# Side-chain preferences of a minibinder for a NUDIX domain-containing protein

The starting design was a 90-residue minibinder that laid its third and fourth helices against a NUDIX domain-containing protein from Planomicrobium sp. YIM 101495. All complexes were modelled, and all binding outcomes were predicted from them rather than measured.

Target sequence: MRNDKEEGDDQLSYREQLRQRVGQAPLLLVKATVAVLDKRHRILLVKREQDAEWNIPEGFMELKETAEETGQRIVFTLAGLKLGELGLLGVYSGEQYYTVSEQGEATYPVILNFVSKDIKEIPNEPQHTEAIEARFFPLDQLPAETAQLANEVIQQYGPAFF

Starting design: GIAELIEIAKKAKEIEDKEEIRRTVDGVMEKLEERKKSSDPEEKEIISDALGNLQAAKNAIELPPPHPARTLYLVHMNAVIDLLEEILAR

Predicted starting complex, target first:
Amino acid sequence: MRNDKEEGDDQLSYREQLRQRVGQAPLLLVKATVAVLDKRHRILLVKREQDAEWNIPEGFMELKETAEETGQRIVFTLAGLKLGELGLLGVYSGEQYYTVSEQGEATYPVILNFVSKDIKEIPNEPQHTEAIEARFFPLDQLPAETAQLANEVIQQYGPAFF
Amino acid sequence: GIAELIEIAKKAKEIEDKEEIRRTVDGVMEKLEERKKSSDPEEKEIISDALGNLQAAKNAIELPPPHPARTLYLVHMNAVIDLLEEILAR
């Protein structure tokens, strides 16, 4: 009997491993998003170099982690911030969130939307990756190019963020 | 003092009754506003941030079901406690 760590696929994400086996077939995957707030009620947005829009941190859940660990990992990976506790705001799912990549890869995500103000470490340097910009924005001064998902989260929950 | 306000805020995380929450949070805010009047500039900034998070906690408890009012309340109250502990550590 083998465990998954010994199969030689440890470098690929779970989603990538599935794509290698099923191609373009639709996948139902768990995704986390995290509304990271600082104590002055600014929200963390991230922007990849090639993207036009700022978004809340988001990423797919991997095997052998909890959904909360997924949220902690994506925020650390994208922005270099180590989070403690997360709270669940809600779950988004269904046809509205269906996506197809340029390669024709279809995904139906189940999105677990978290919130956190529990930032454990503040880096002296805000940059942690080569092509990802991460910044806190006041909720009343969001960038003009803010992604639909970020706007939906802010519209639905923003009155209680401050 | 600040240590007393920290203990009050910690107990407030366990309060379920909205009216009791309102009275408790308002009491902490009132004491912080008074302390702010004689604080140095660095402490004034921390108190201002704490007051903002206390107001956010009050706003959160007013969300009707099925909104995650309790989740947001706790997020804000934990931030208040962290800020007050910064004052105490100075």
């Amino acid at each position: 009997m083998r465990n998954d760590k010994e199969e030689g696929d440890d470098q690929l994400s779970y989603r990538e491993q599935l794509r290698q086996r099923v191609g373009q077939a639709p996948l139902l995957l768990v995704k986390a998003t995290v509304a990271v707030l600082d104590k002055r009620h600014r929200i963390l947005l991230v922007k990849r170099e090639q993207d036009a829009e700022w978004n809340i941190p988001e990423g797919f859940m991997e095997l052998k982690e909890t959904a909360e660990e997924t949220g902690q990992r994506i925020v650390f990976t994208l922005a270099g911030l180590k989070l403690g506790e997360l709270g669940l705001l809600g779950v988004y799912s269904g046809e509205q969130y269906y996506t197809v990549s340029e390669q024709g890869e279809a995904t139906y995500p189940v999105i677990l939307n978290f919130v956190s103000k529990d930032i454990k470490e503040i880096p002296n340097e805000p940059q942690h990756t080569e092509a990802i910009e991460a910044r806190f924005f006041p909720l009343d001064q969001l960038p003009a190019e803010t992604a639909q998902l970020a706007n939906e989260v802010i519209q639905q929950y923003g009155p209680a963020f401050f | 003092g600040i240590a007393e306000l920290i203990e009050i805020a910690k107990k407030a995380k366990e309060i379920e009754d909205k009216e009791e929450i309102r009275r408790t949070v308002d009491g902490v805010m009132e004491k912080l506003e008074e302390r702010k009047k004689s604080s140095d500039p660095e402490e004034k900034e921390i108190i201002s941030d704490a007051l903002g998070n206390l107001q956010a906690a009050k706003n959160a408890i007013e969300l009707p079901p099925p909104h995650p009012a309790r989740t947001l309340y706790l997020v804000h109250m934990n931030a208040v406690i962290d800020l007050l502990e910064e004052i105490l550590a100075r």

On helix 4 of the binder, Leu72 sat in a hydrophobic patch formed by the target's Leu89, Val115, Ala160 and Phe161. Charge pairs lay further out, joining binder Glu45 and Asp49 to target Arg40, and binder Asp82 to target Lys39. Each step mutated the best design so far and was compared with it.

## The basic loops and the neighbouring strand

With serine in place of Asn53, the predicted outlook in step 1 was negative. Serine kept the hydrogen bond to target Lys117 but, probably being too short, lost the one to the Lys39 backbone and the contact with His41. The binder's Asp82 also lost its salt bridge.

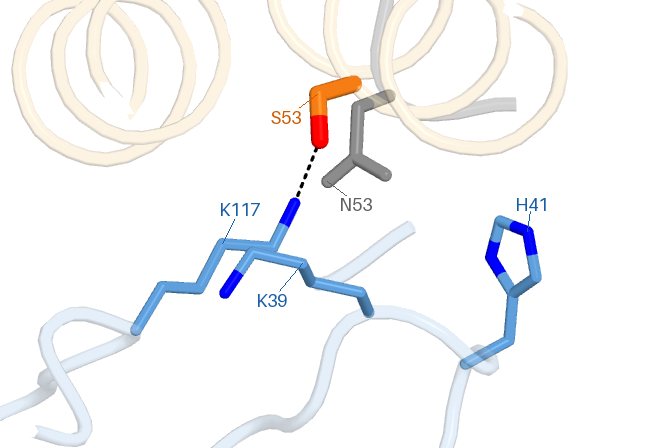
Serine (orange) in place of binder Asn53 (gray), with target Lys39, His41 and Lys117 in blue. These views use one predicted model apiece and draw its polar contacts as dashes; the text follows the consensus of the predictions, so the two can differ.

Step 2, isoleucine in place of Thr71 and glutamine in place of Ala79, yielded a binder expected to grip less firmly. Isoleucine still rested on target Gly87, and glutamine touched both Lys39 and Lys117. Lys39 traded the binder's Asp82 and Leu83 for Asp49, which suggested an unhelpful rearrangement around the lysine.

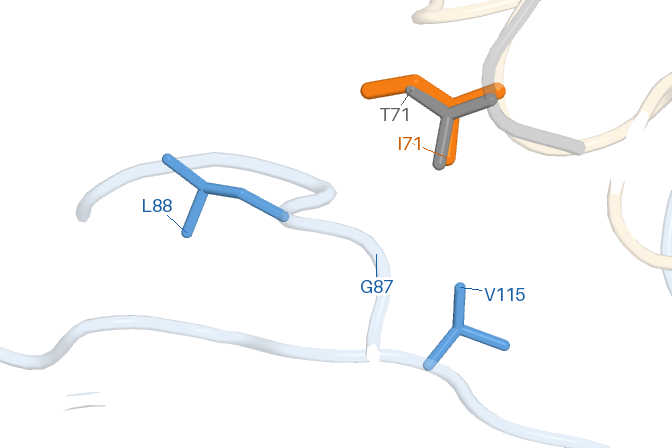
Isoleucine in place of Thr71, beside target Gly87, Leu88 and Val115.

For lysine in place of Glu45 and serine in place of Thr71, the verdict of step 3 was that predicted binding deteriorated sharply. No reliable complex emerged. Lysine would plausibly repel target Arg40, but its effect could not be separated from that of the serine.

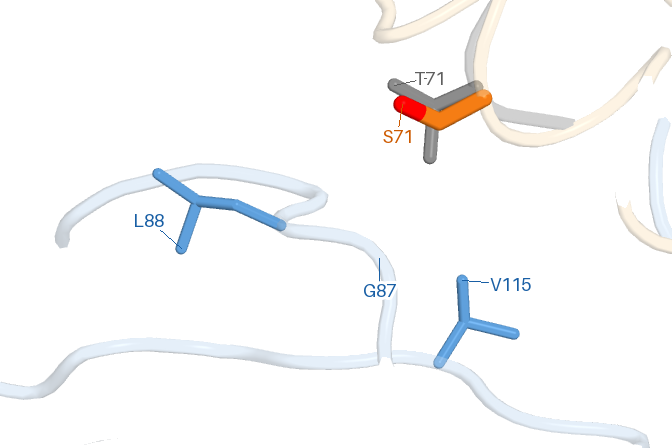
Serine in place of Thr71, overlaid on the earlier pose beside target Gly87, Leu88 and Val115.

## The hydrophobic patch and its rim

Judged against the best design so far, glutamine in place of Asn53 with valine in place of Leu72 conferred greatly diminished predicted binding in step 4. The binder could not be placed with confidence. Valine may have fallen short of the hydrophobic patch, or glutamine may have misaligned the hydrogen bonds that asparagine had made.

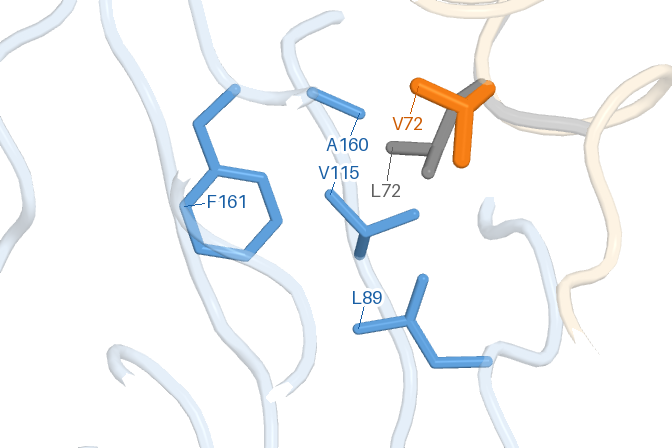
Valine in place of Leu72, overlaid on the earlier pose among target Leu89, Val115, Ala160 and Phe161.

The expectation from step 5 was that alanine in place of Leu72 weakened binding severely. This mutation alone left the binder's position uncertain, presumably because a methyl group could not fill the nonpolar space that leucine had occupied.

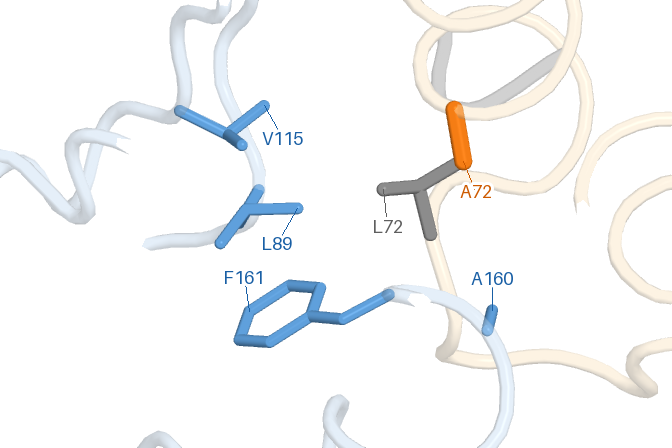
Alanine in place of Leu72, overlaid on the earlier pose among target Leu89, Val115, Ala160 and Phe161.

In step 6, arginine in place of Gly52 and aspartate in place of Leu63 rendered the modelled binder less sticky. Arginine only grazed target His41, as glycine had, and aspartate gave up leucine's contact with Ala160. New contacts around target Tyr157, Pro159 and Ala160 apparently did not compensate for this and for looser packing against Arg40.

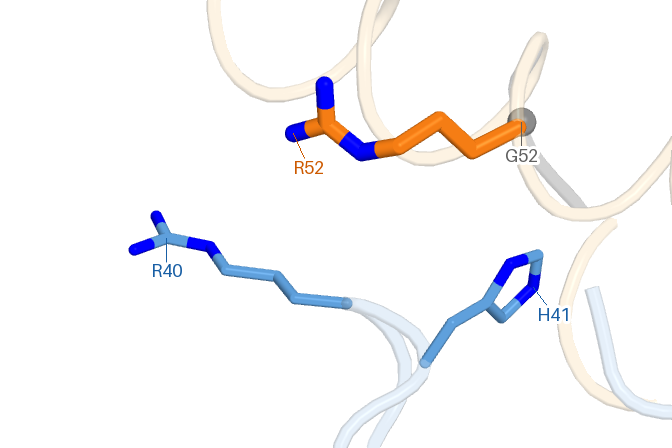
Arginine in place of Gly52, near target Arg40 and His41.

## The charge pairs at target Lys39 and Arg40

With glutamate in place of Asp82, the predicted outlook in step 7 was positive, and the mutation was carried forward. Both acids formed a salt bridge with target Lys39 and lay near the like-charged Asp118, so their contacts did not explain the gain. The extra methylene may have allowed a more relaxed bridge. Elsewhere, binder His67 came to touch target Gln156.

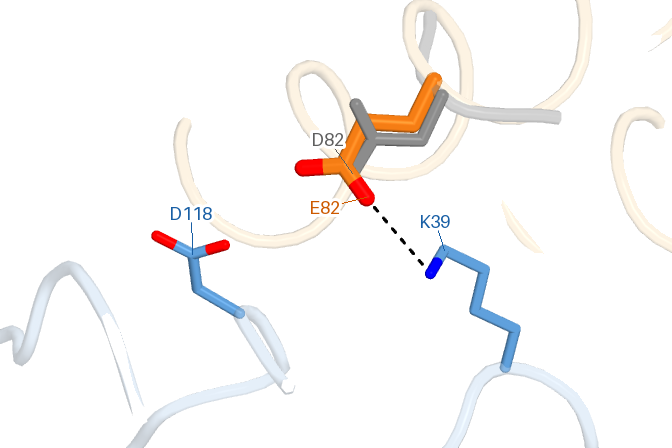
Glutamate in place of Asp82, with target Lys39 and Asp118.

Step 8, asparagine in place of Asp49, gave a binder computed to hold the target far less firmly. No dependable binding mode was found. Because asparagine has nearly the shape of aspartate without its charge, the likeliest cause was loss of the salt bridge to target Arg40.

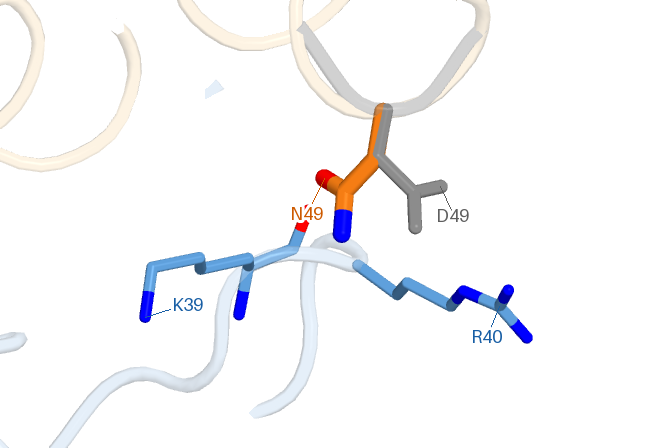
Asparagine in place of Asp49, overlaid on the earlier pose near target Lys39 and Arg40.

The finding for arginine in place of Glu82, in step 9, was that predicted binding fell steeply. Arginine left target Lys39 to pair with Glu85 and Asp118. Meanwhile, the binder's helix 3 lost the Asp49 salt bridge and the hydrogen bonds from Asn53 and Asn59 to the target backbone. The new charge pairs seemed to come at the expense of the wider interface.

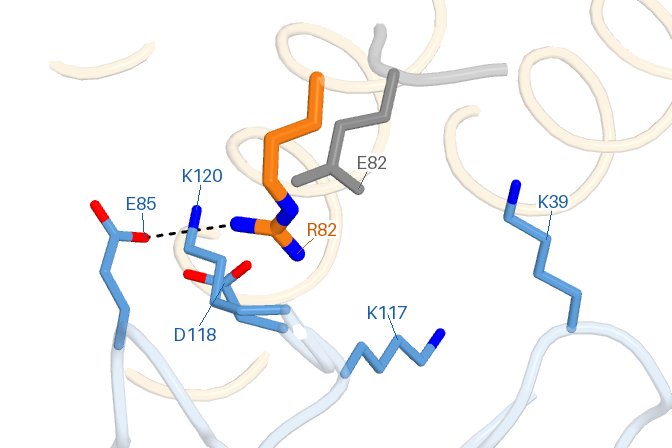
Arginine in place of Glu82, with target Lys39, Glu85, Lys117, Asp118 and Lys120.

## The target's C-terminus and the adjoining loops

Relative to the best design so far, lysine in place of Asn59 conferred essentially no change in predicted binding in step 10, and it was not retained. Lysine kept the hydrogen bond to the backbone of target Phe162, lay against that residue and added a bond to the Pro159 backbone. Losses elsewhere, including the contact of binder Leu72 with target Val115, may have offset these gains.

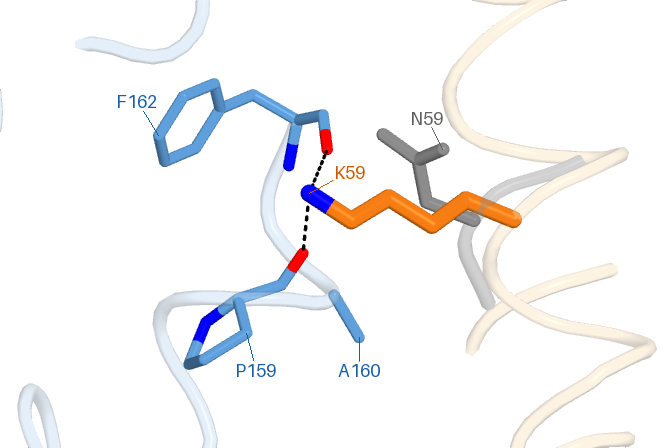
Lysine in place of Asn59, with target Pro159, Ala160 and Phe162.

The prediction in step 11 was that glutamine in place of Ala79 weakened binding greatly. As in step 2, glutamine touched target Lys39 and Lys117, while Lys39 lost its salt bridge to binder position 82 and its contact with Leu83. Seen now in isolation, the larger side chain appeared to crowd the lysine away from its partners.

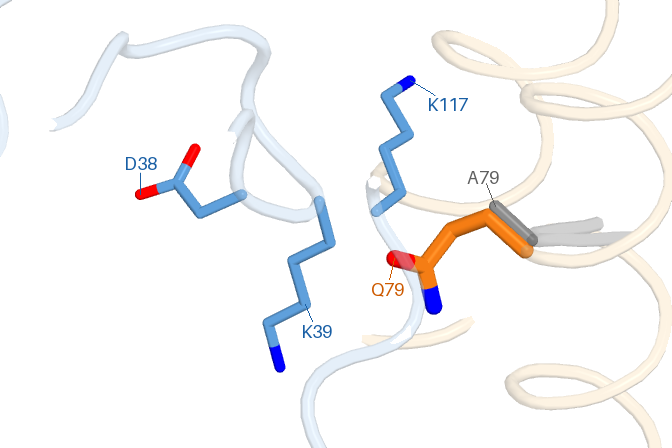
Glutamine in place of Ala79, with target Asp38, Lys39 and Lys117.

Tyrosine in place of Gly52 made the modelled binder adhere less well in step 12. The ring lay against target His41 and Phe162, where glycine had only brushed His41. The added contacts did not account for the decline.

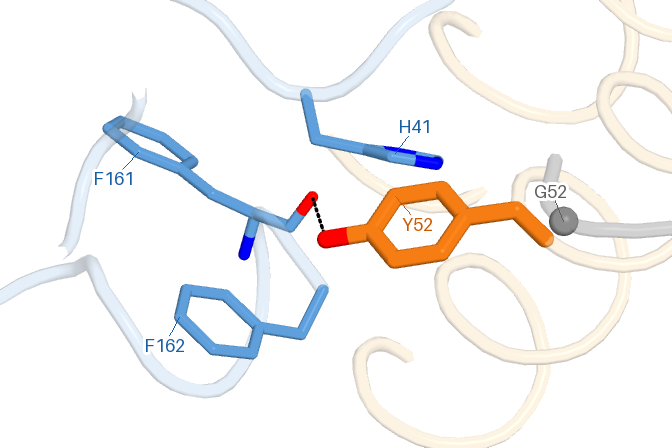
Tyrosine in place of Gly52, with target His41, Phe161 and Phe162.

## Along binder helix 4 and its flanks

With serine in place of Asn53 and alanine in place of Pro68, the computed outlook in step 13 was favourable, and both mutations were carried forward. Serine again kept only the bond to target Lys117, while alanine preserved proline's contacts with Leu89 and Tyr157. Binder His67 and Thr71 gained hydrogen bonds to the backbone of target Leu88, and binder Leu63 reached target Tyr157.

Removing the rigid proline may have let the start of helix 4 settle against the target's strand. That reading fitted the poor showing of serine alone in step 1, although alanine was never tried by itself.

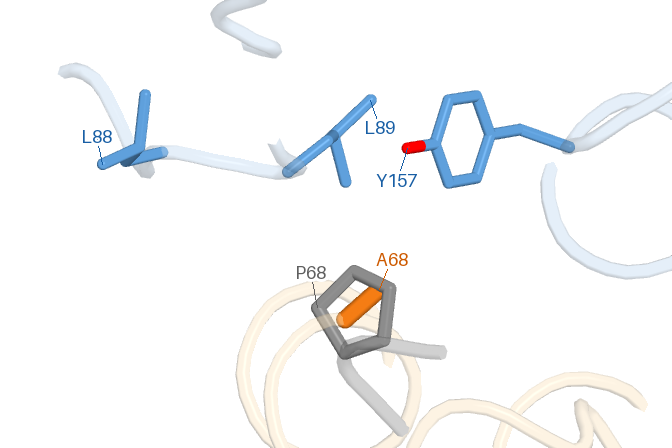
Alanine in place of Pro68, with target Leu88, Leu89 and Tyr157.

For arginine in place of Leu63 and aspartate in place of Asn78, the upshot of step 14 was that predicted binding held steady, and neither was kept. Arginine bonded to the backbone of target Pro159 and Phe162, but aspartate brought a like charge near target Glu85, and the binder's His67 and His76 lost their bonds to the target backbone. Gains and losses plausibly cancelled.

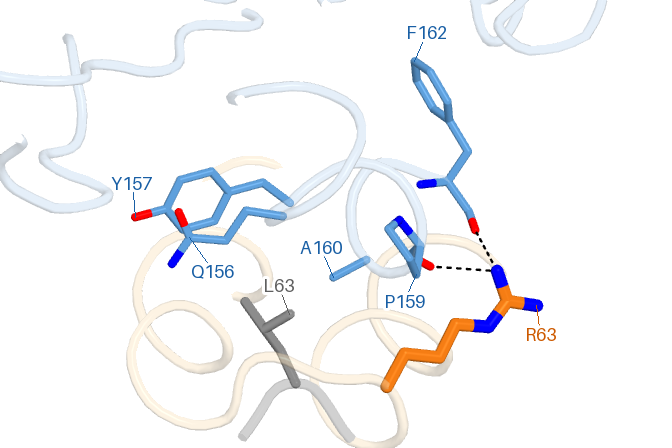
Arginine in place of Leu63, with target Gln156, Tyr157, Pro159, Ala160 and Phe162.

Set against the best design so far, asparagine in place of Thr71 with serine in place of Glu82 brought diminished predicted binding in step 15. Asparagine kept the bond to target Leu88 but no longer rested on Gly87, and serine found no lasting partner. The salt bridges to target Lys39 and Arg40 all disappeared, which probably outweighed a new hydrogen bond from binder Asn78 to target Glu85.

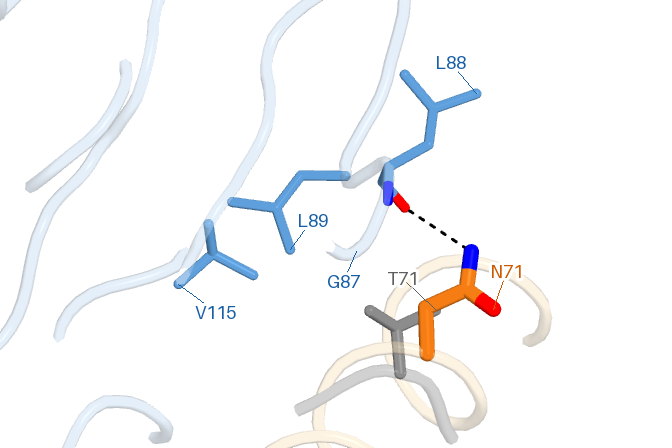
Asparagine in place of Thr71, with target Gly87, Leu88, Leu89 and Val115.

In step 16, valine in place of Gly52 and tyrosine in place of Glu82 were expected to weaken binding drastically. The complex was too uncertain for contacts to be read. Removal of the acid facing target Lys39 and added bulk at binder position 52 could each have contributed.

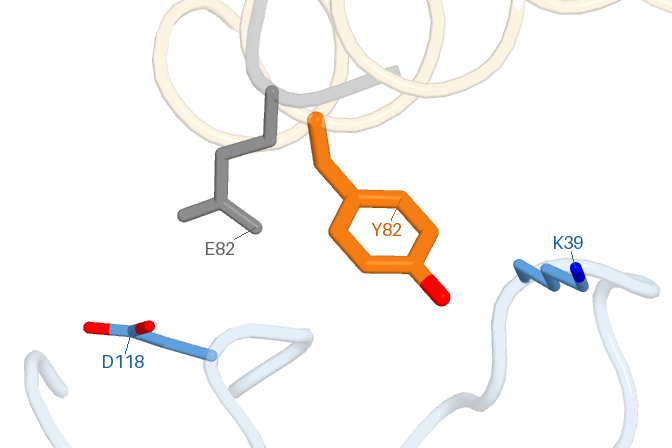
Tyrosine in place of Glu82, overlaid on the earlier pose near target Lys39 and Asp118.

Tyrosine in place of Ala68 and aspartate in place of Glu82 left the modelled binder far less sticky in step 17. Tyrosine touched target Leu89 but not Tyr157, and aspartate stayed near target Asp118 without bridging to Lys39. The binder's Asp49 salt bridge and His67 hydrogen bond also went. Since aspartate had reached Lys39 in the starting design, the bulky ring may have shifted the binder, though the two effects were not separated.

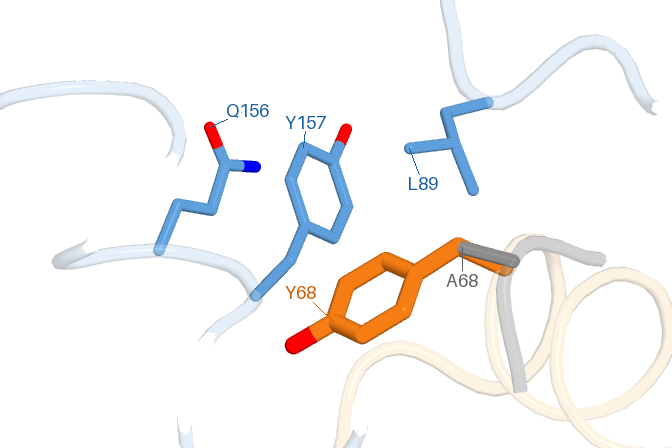
Tyrosine in place of Ala68, with target Leu89, Gln156 and Tyr157.

With leucine in place of Gly52 and valine in place of Glu82, the predicted outlook in step 18 was unfavourable. Leucine merely skimmed target Lys39 and His41, and valine made no stable contact. Lys39 lost its salt bridge and its packing with binder Ala79 and Leu83, a likely source of the decline.

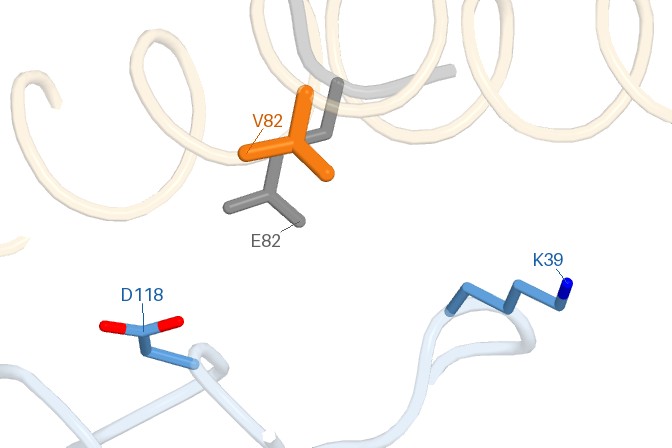
Valine in place of Glu82, with target Lys39 and Asp118.

## The interface as a whole

The best design overall came from step 13 and carried serine in place of Asn53, alanine in place of Pro68 and glutamate in place of Asp82. Its interface was modelled with confidence, and it was predicted to bind far better than the starting design.

Final design: GIAELIEIAKKAKEIEDKEEIRRTVDGVMEKLEERKKSSDPEEKEIISDALGSLQAAKNAIELPPPHAARTLYLVHMNAVIELLEEILAR

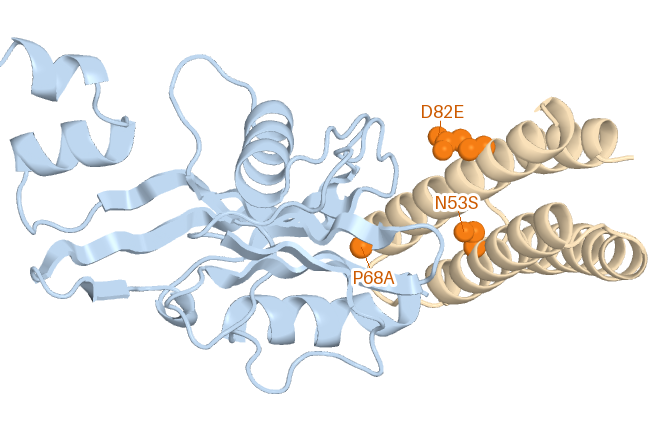
The final complex, with the target in pale blue, the binder in pale orange and the side chains changed from the start as orange spheres.

The predictions favoured a hydrophobic anchor supported by acidic partners for the target's basic residues. The anchor was leucine at binder position 72, set among target Leu89, Val115, Ala160 and Phe161. Target Arg40 called for a negative charge at binder position 49, and probably at 45, while target Lys39 was best served by glutamate at 82. Around this core, binder Ser53 and His76 hydrogen-bonded to target Lys117, and binder Asn59, His67 and Thr71 to the target backbone.

Elsewhere on the binder, the predictions favoured small residues: glycine at 52, alanine at 79 and, in the company of Ser53, alanine at 68. They argued against shortening Leu72, neutralising or reversing the interface acids, and adding bulk at 52, 79 or possibly 68. Extra contacts alone were a poor guide, since the longer side chains tried at 59 and 63 added hydrogen bonds without any predicted gain in binding.